Q: What is the target?

A: It is a DUF465 domain-containing protein from Enterococcus, possibly just one domain of it. The binder is a nanobody.

Q: What are the starting sequences, and where is the site?

A: The target: MNKEIEQRIAELREKYKELPPEKKAEWEHHIKKRNFLNYKKIELIKSELLRLEARRAQLELCDREKELGLIEKKITCKKEKLLRYLGKQLNQ

The starting nanobody: QVQLQESGGGLVQAGGSLRLSCAASGRTLSDFDVGWYRQAPGKERELVATIYTIDITFYADSVRGRFTIARDNAKNTVYLQMNSLNPEDTAVYYCNAYPRPRHQPRGEHYWGQGTQVTVSS

This is the structural model for those sequences.
């Protein structure tokens, strides 16, 4: 795990948690306005995560442990990518 | 260990609203990604909404605009506000908690026992 990425995520957690609700909506608006392609990438990653999360739950209910290892790696990779894109927007 | 208890389900007329609660004991939910799933008879359990540890929210297309997931760390509880309910929302609703991926102490996951939501026409 890259130590810089872990530090970045902790910083994002603090900045995002401190935002009042109207600022969170404003933040989403600014993402759309400043970088439409980056917004599209974020939405695609969110869509993929929803599918992977749903698949993970199904595999757990069916006790498919070998397949769980693969799905967990995919989810982790996508979460890291999401946080990197969100970090670029929050630091600007 | 984490124990999850859902509440707030019941019978409601179409167009009505309910708020589900997922209360945790043992550990704080602020360390977990929390999701709401639902399962109707004869169907697979489906993801409805999720909230990550950094409070980013995701919704299935079927509930977007009608349901809202929110976290209350002071009460160690995650809520699902369900508005504009229709009969197709009838299901047992379960909450689920996964540890945050960056602090992977153990890959533990937890399910609640479920709460029934019935929407009558």
């Amino acid at each position: 795990m890259n130590k810089e990425i872990e530090q970045r995520i902790a910083e994002l957690r603090e900045k995002y948690k401190e935002l009042p609700p109207e600022k969170k909506a404003e933040w989403e608006h600014h993402i759309k306005k400043r970088n439409f392609l980056n917004y599209k990438k974020i939405e695609l990653i969110k869509s993929e995560l929803l599918r992977l999360e749903a698949r993970r739950a199904q595999l757990e209910l069916c006790d498919r442990e070998k397949e769980l290892g693969l799905i967990e790696k995919k989810i982790t990779c996508k979460k890291e990518k999401l946080l990197r894109y969100l970090g670029k927007q929050l630091n600007q | 260990q984490v124990q999850l208890q859902e509440s707030g389900g019941g019978l409601v007329q179409a167009g009505g609203s309910l708020r589900l609660s997922c209360a945790a004991s043992g550990r704080t939910l602020s360390d977990f990604d929390v999701g709401w799933y639902r399962q109707a008879p004869g169907k697979e359990r489906e993801l409805v909404a999720t909230i990550y540890t950094i409070d980013i929210t995701f919704y299935a297309d079927s509930v977007r605009g009608r349901f809202t997931i929110a976290r209350d760390n002071a009460k160690n509880t995650v809520y699902l506000q369900m508005n504009s309910l229709n009969p197709e929302d009838t299901a047992v609703y379960y909450c689920n908690a996964y540890p945050r991926p960056r602090h992977q102490p153990r890959g533990e996951h937890y399910w609640g026992q479920g709460t029934q939501v019935t929407v009558s026409s």

Numbering runs sequentially along each chain, with no antibody scheme. The site is helical, mixing charged target residues such as Glu53, Arg56, Glu60 and Lys79 with nonpolar ones such as Leu49, Leu50 and Ala57. All structures and outcomes here are computed, and none has experimental support. Each trial is compared with the parent, the best design so far.

Q: What does the first trial, p.Tyr98Phe in CDR3, do?

A: Predicted affinity is about the same. Binder Tyr98 lies against target Arg56 and Glu60 and hydrogen-bonds to Glu60. Phenylalanine lacks the hydroxyl and loses Glu60, but keeps Arg56 and reaches target Glu72, while binder His103 picks up target Met1. The hydrogen bond seems dispensable or offset. The parent stays.

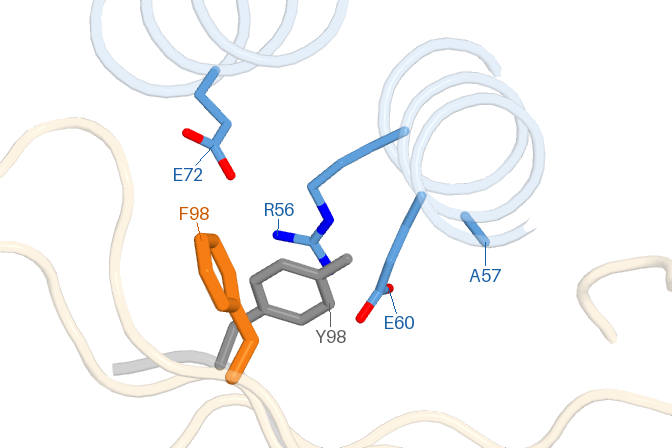
p.Tyr98Phe beside target Arg56, Glu60 and Glu72, with the old side chain gray, the new one orange and target residues blue. The close-ups each come from a single predicted structure, whose polar contacts are dashed; the text goes by what most predictions agree on, which may be fewer bonds.

Q: And p.Tyr52Pro in CDR2?

A: Predicted affinity is far lower, so the parent is kept. Binder Tyr52 rests against target Glu53 and Lys79 and hydrogen-bonds to Glu53. With proline, the nanobody has no reliable placement. Losing the ring and hydroxyl could explain this, as could constraining the backbone.

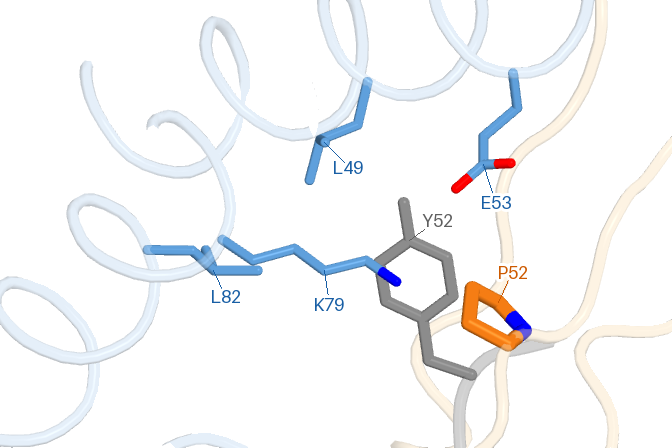
p.Tyr52Pro with target Leu49, Glu53, Lys79 and Leu82.

Q: What about p.Asp33Tyr, p.Phe58Trp and p.His109Arg together?

A: They are predicted to impair binding severely, and are dropped. In the parent, CDR1 Asp33 forms a salt bridge with target Lys79, CDR2 Phe58 contacts target Lys46 and Leu49, and CDR3 His109 hydrogen-bonds to target Glu60. The variant yields no trustworthy complex. It removes the bridging charge and adds bulk, but no single substitution can be blamed from this trial.

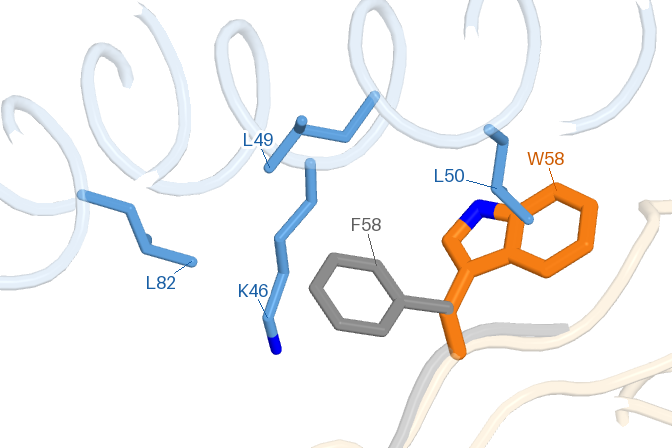
p.Phe58Trp laid onto the parent's pose, with target Lys46, Leu49, Leu50 and Leu82.

Q: How does p.Phe58Gln fare?

A: Predicted affinity hardly moves. Glutamine keeps target Lys46 and trades Leu49 for Leu50, and the nanobody shifts. Binder Ile54 gains target Leu86, binder Ile56 gains target Lys46, and the hydrogen bond to target Glu60 passes from binder Tyr98 to Trp111. Binder Asp33 also moves away from the like charge of target Glu53. A ring appears unnecessary at 58, but the parent stands.

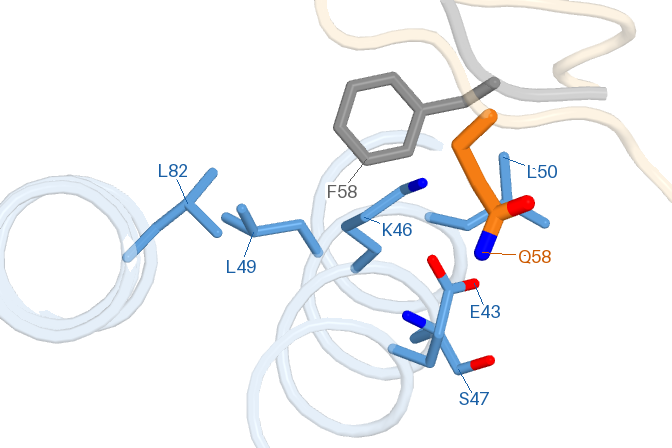
p.Phe58Gln with target Lys46, Leu49, Leu50 and Leu82.

Q: What happens with p.Ile54Pro in CDR2?

A: It is expected to leave affinity roughly unchanged, and is not kept. Binder Ile54 touches target Arg13 and Leu83, whereas proline makes no lasting contact. That suggests isoleucine's packing contributes little.

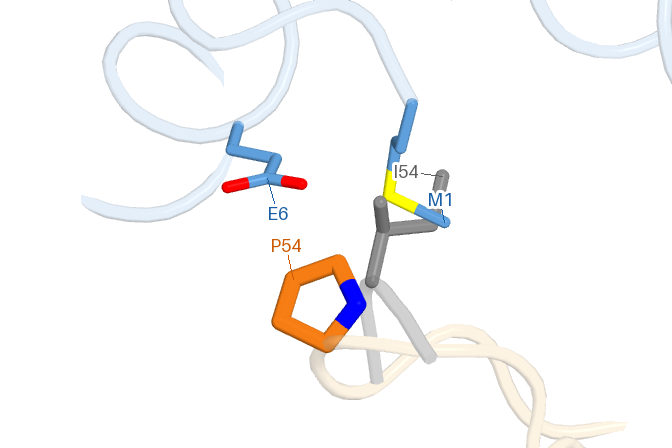
p.Ile54Pro, with the old binder laid onto the new pose, and target Met1 and Glu6.

Q: And p.Tyr52Gly?

A: Predicted affinity decreases sharply, and the parent remains. Glycine has no side chain to meet target Glu53 and Lys79, and no dependable pose emerges. Since flexible glycine fares like rigid proline, the missing tyrosine is the likelier common cause.

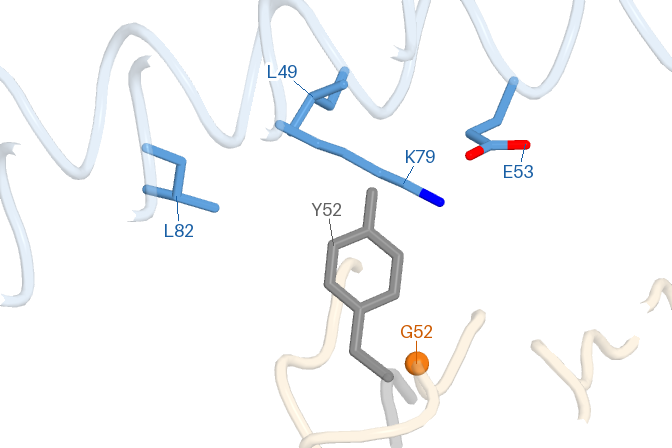
p.Tyr52Gly with target Leu49, Glu53, Lys79 and Leu82.

Q: What does p.Tyr59Met in CDR2 do?

A: It makes no real difference to predicted affinity. Tyrosine and methionine both only graze target Leu50, so there is apparently little packing to lose. The parent is unchanged.

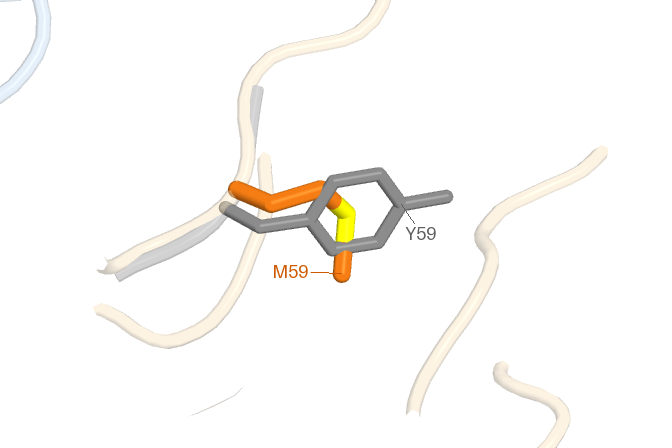
p.Tyr59Met, with no target residue close enough to draw.

Q: What about p.Asp33Phe?

A: This is expected to reduce affinity greatly, and is discarded. Binder Asp33 pairs with target Lys79, despite sitting near negatively charged target Glu53. With phenylalanine, the complex cannot be modelled with confidence. Lost charge pairing, added bulk or both may be responsible. The earlier tyrosine here could have had the same problem.

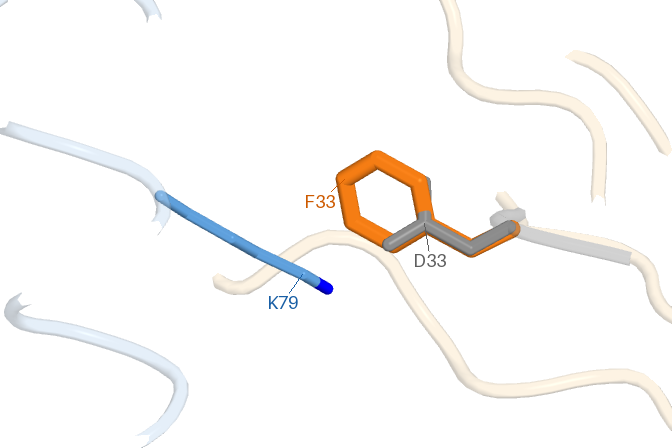
p.Asp33Phe laid onto the parent's pose, with target Lys79.

Q: And p.Tyr59Glu?

A: Predicted affinity holds level, so the parent stays. Glutamate brushes target Leu50 just as tyrosine does. Tolerance of both a charge and a nonpolar chain suggests that binder position 59 is peripheral.

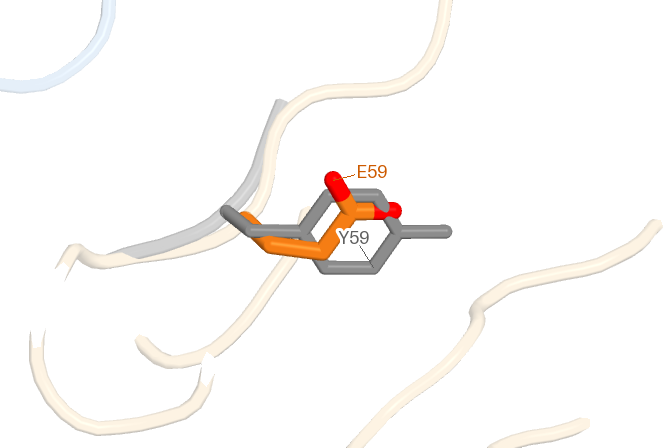
p.Tyr59Glu, with the old binder laid onto the new pose and no target residue close enough to draw.

Q: How does p.Tyr52Ala fare?

A: Predicted affinity is much lower, and alanine is not adopted. No convincing pose remains. Alanine makes no unusual demands on the backbone, which strengthens the inference that tyrosine's packing and hydrogen bonding at target Glu53 and Lys79 are what matter.

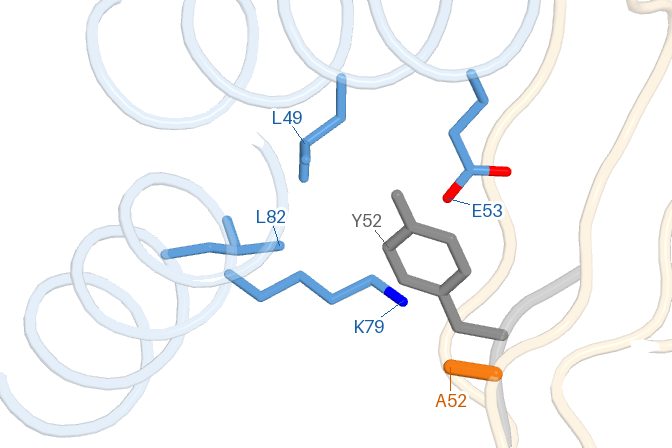
p.Tyr52Ala with target Leu49, Glu53, Lys79 and Leu82.

Q: What about combining p.Tyr52Lys, p.Tyr59Phe and p.Asn96Gln?

A: The combination is predicted to impair binding heavily, and the parent is retained. The variant's placement is uncertain. In the parent, Tyr59 only skims target Leu50 and CDR3 Asn96 has no stable contact, so losing Tyr52 is the main suspect, though it is not isolated here. Lysine could in principle pair with target Glu53, but it lacks the ring and would bring positive charge near target Lys79.

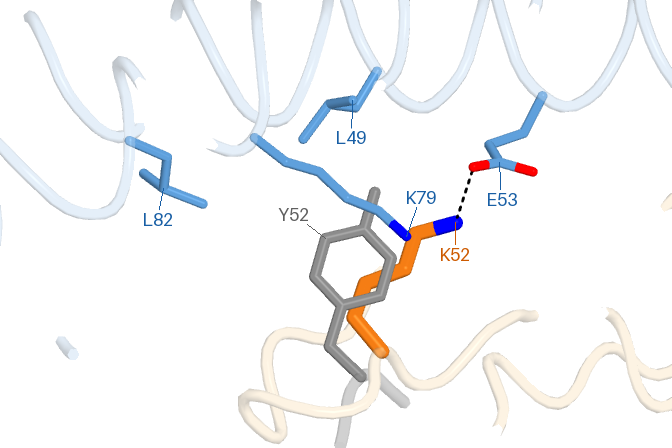
p.Tyr52Lys with target Leu49, Glu53, Lys79 and Leu82.

Q: And p.Tyr98Trp?

A: Predicted affinity is essentially unaltered. Tryptophan still lies against target Arg56 and Glu60. Tyrosine's hydrogen bond to Glu60 goes, while binder Trp111 gains one. The aromatic residues seem interchangeable here, and the parent stays.

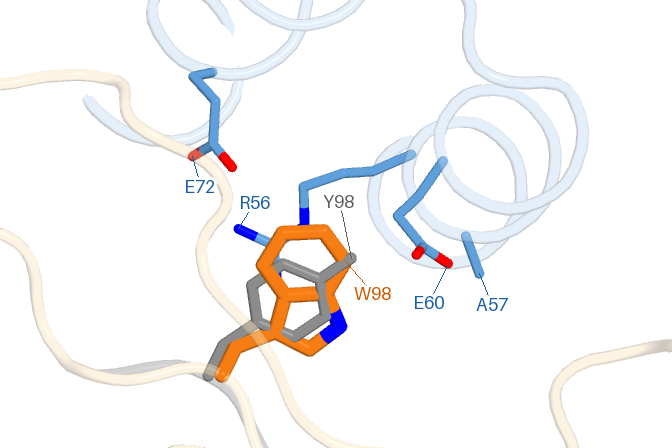
p.Tyr98Trp with target Arg56, Ala57, Glu60 and Glu72.

Q: What does p.Phe58Leu do?

A: Predicted affinity increases, and this becomes the parent. Leucine keeps phenylalanine's contacts with target Lys46 and Leu49 and adds Leu50. Glutamine also reaches Leu50, but is polar and gives up Leu49. A branched nonpolar chain probably fits better because it meets both target leucines at once.

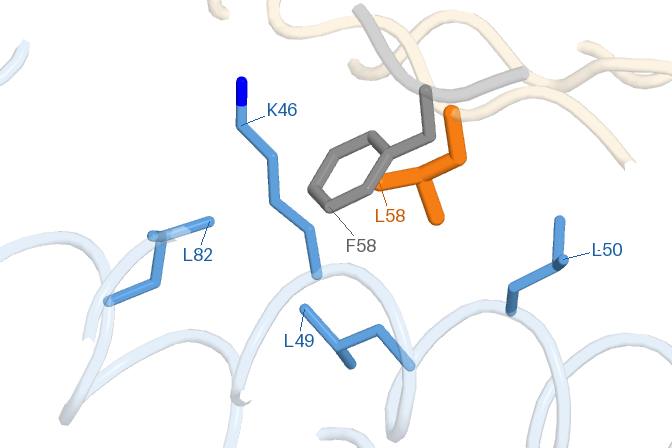
p.Phe58Leu with target Lys46, Leu49, Leu50 and Leu82.

Q: And p.Ile54Thr?

A: It is expected to enhance affinity, and is carried forward alongside binder Leu58. Threonine retains isoleucine's contact with target Arg13, gives up Leu83, and gains a backbone hydrogen bond to target Lys24. A smaller, polar residue may let the loop settle against this basic patch. As with proline, losing Leu83 carries no evident cost.

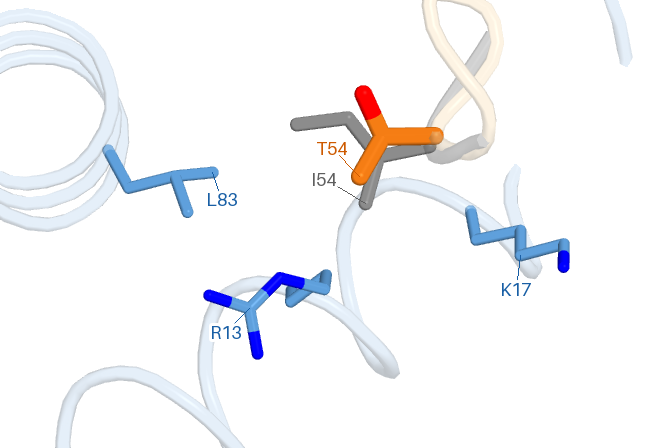
p.Ile54Thr with target Arg13, Lys17 and Leu83.

Q: What about p.Tyr98Ser, p.Arg102Pro and p.His109Tyr together in CDR3?

A: Predicted affinity is higher, and all three enter the parent. Going into this trial, binder Tyr98 contacts target Arg56 and Glu72, hydrogen-bonding to the latter, while binder His109 only leans on target Glu60. Afterwards, binder Ser98 has no persistent contact, but Tyr109 spans target Arg56, Glu60 and Leu68 and takes over the hydrogen bond to Glu72. Binder Pro102 lightly touches target Thr76, where arginine had no regular partner. Serine may make room for the new tyrosine, but the credit cannot be divided.

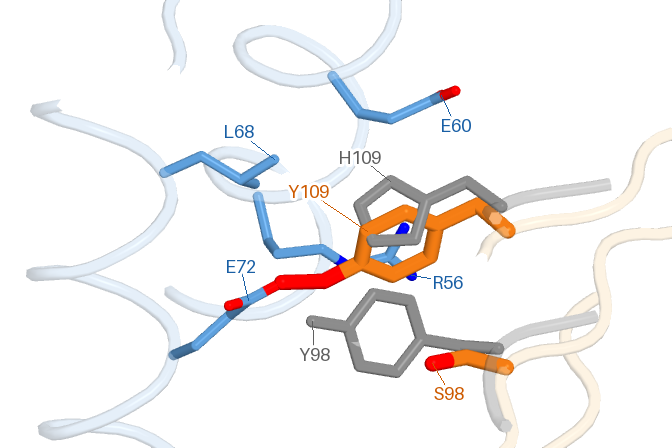
p.His109Tyr and p.Tyr98Ser with target Arg56, Glu60, Leu68 and Glu72.

Q: And p.Ser30Asp in CDR1?

A: Predicted affinity stays about where it is. Neither residue holds a contact with the target. Elsewhere, binder Arg106 gains a salt bridge to target Asp63, without a clear benefit. The substitution is not kept.

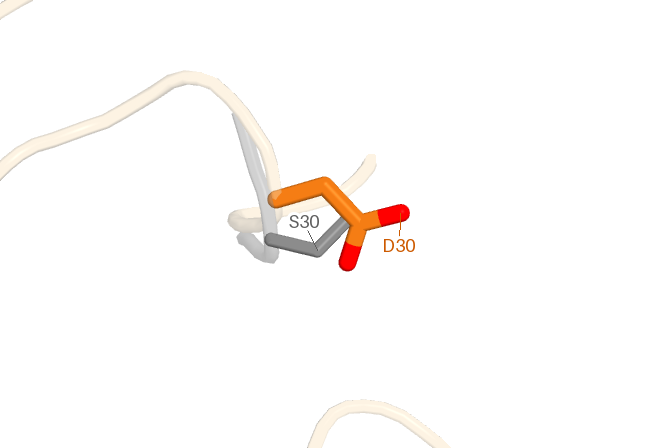
p.Ser30Asp, with no target residue close enough to draw.

Q: Which design is best overall?

A: It carries p.Ile54Thr, p.Phe58Leu, p.Tyr98Ser, p.Arg102Pro and p.His109Tyr. Its predicted affinity is far higher than the starting nanobody's, although the modelled interface is only moderately certain.

Its sequence: QVQLQESGGGLVQAGGSLRLSCAASGRTLSDFDVGWYRQAPGKERELVATIYTTDITLYADSVRGRFTIARDNAKNTVYLQMNSLNPEDTAVYYCNASPRPPHQPRGEYYWGQGTQVTVSS

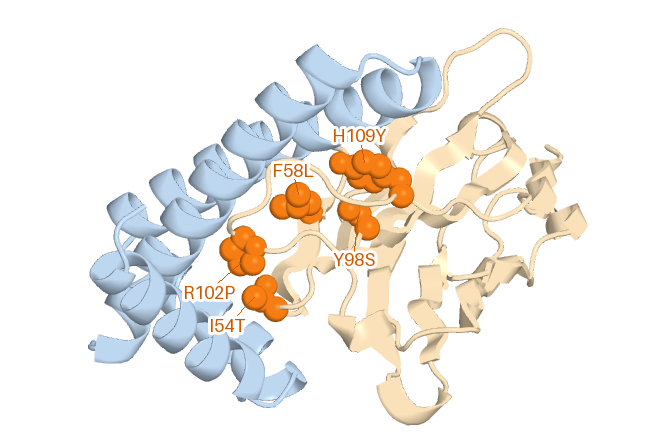
The whole final complex, with the target pale blue, the binder pale orange and side chains that differ from the start as orange spheres.

Q: What does this target want from a binder?

A: The predictions favor keeping binder Tyr52 against target Glu53 and Lys79, with binder Asp33 pairing with that lysine. They favor a branched nonpolar side chain at binder 58, against target Leu49 and Leu50, and threonine at binder 54, near target Arg13 and Lys24. In CDR3 they favor Tyr109 reaching target Arg56, Glu60, Leu68 and Glu72, tested only together with binder Ser98 and Pro102.

The modelled interface also uses positions never varied. Binder Tyr37, Leu47, Ile56 and Trp111 supply packing, while binder Asp55, Arg100 and Arg106 form salt bridges with target Lys24, Glu53 and Glu65, respectively. Binder positions 30 and 59 make little difference in the variants tried. The predictions argue most strongly against replacing binder Tyr52, whether with a small residue or proline, and against an aromatic ring at binder 33.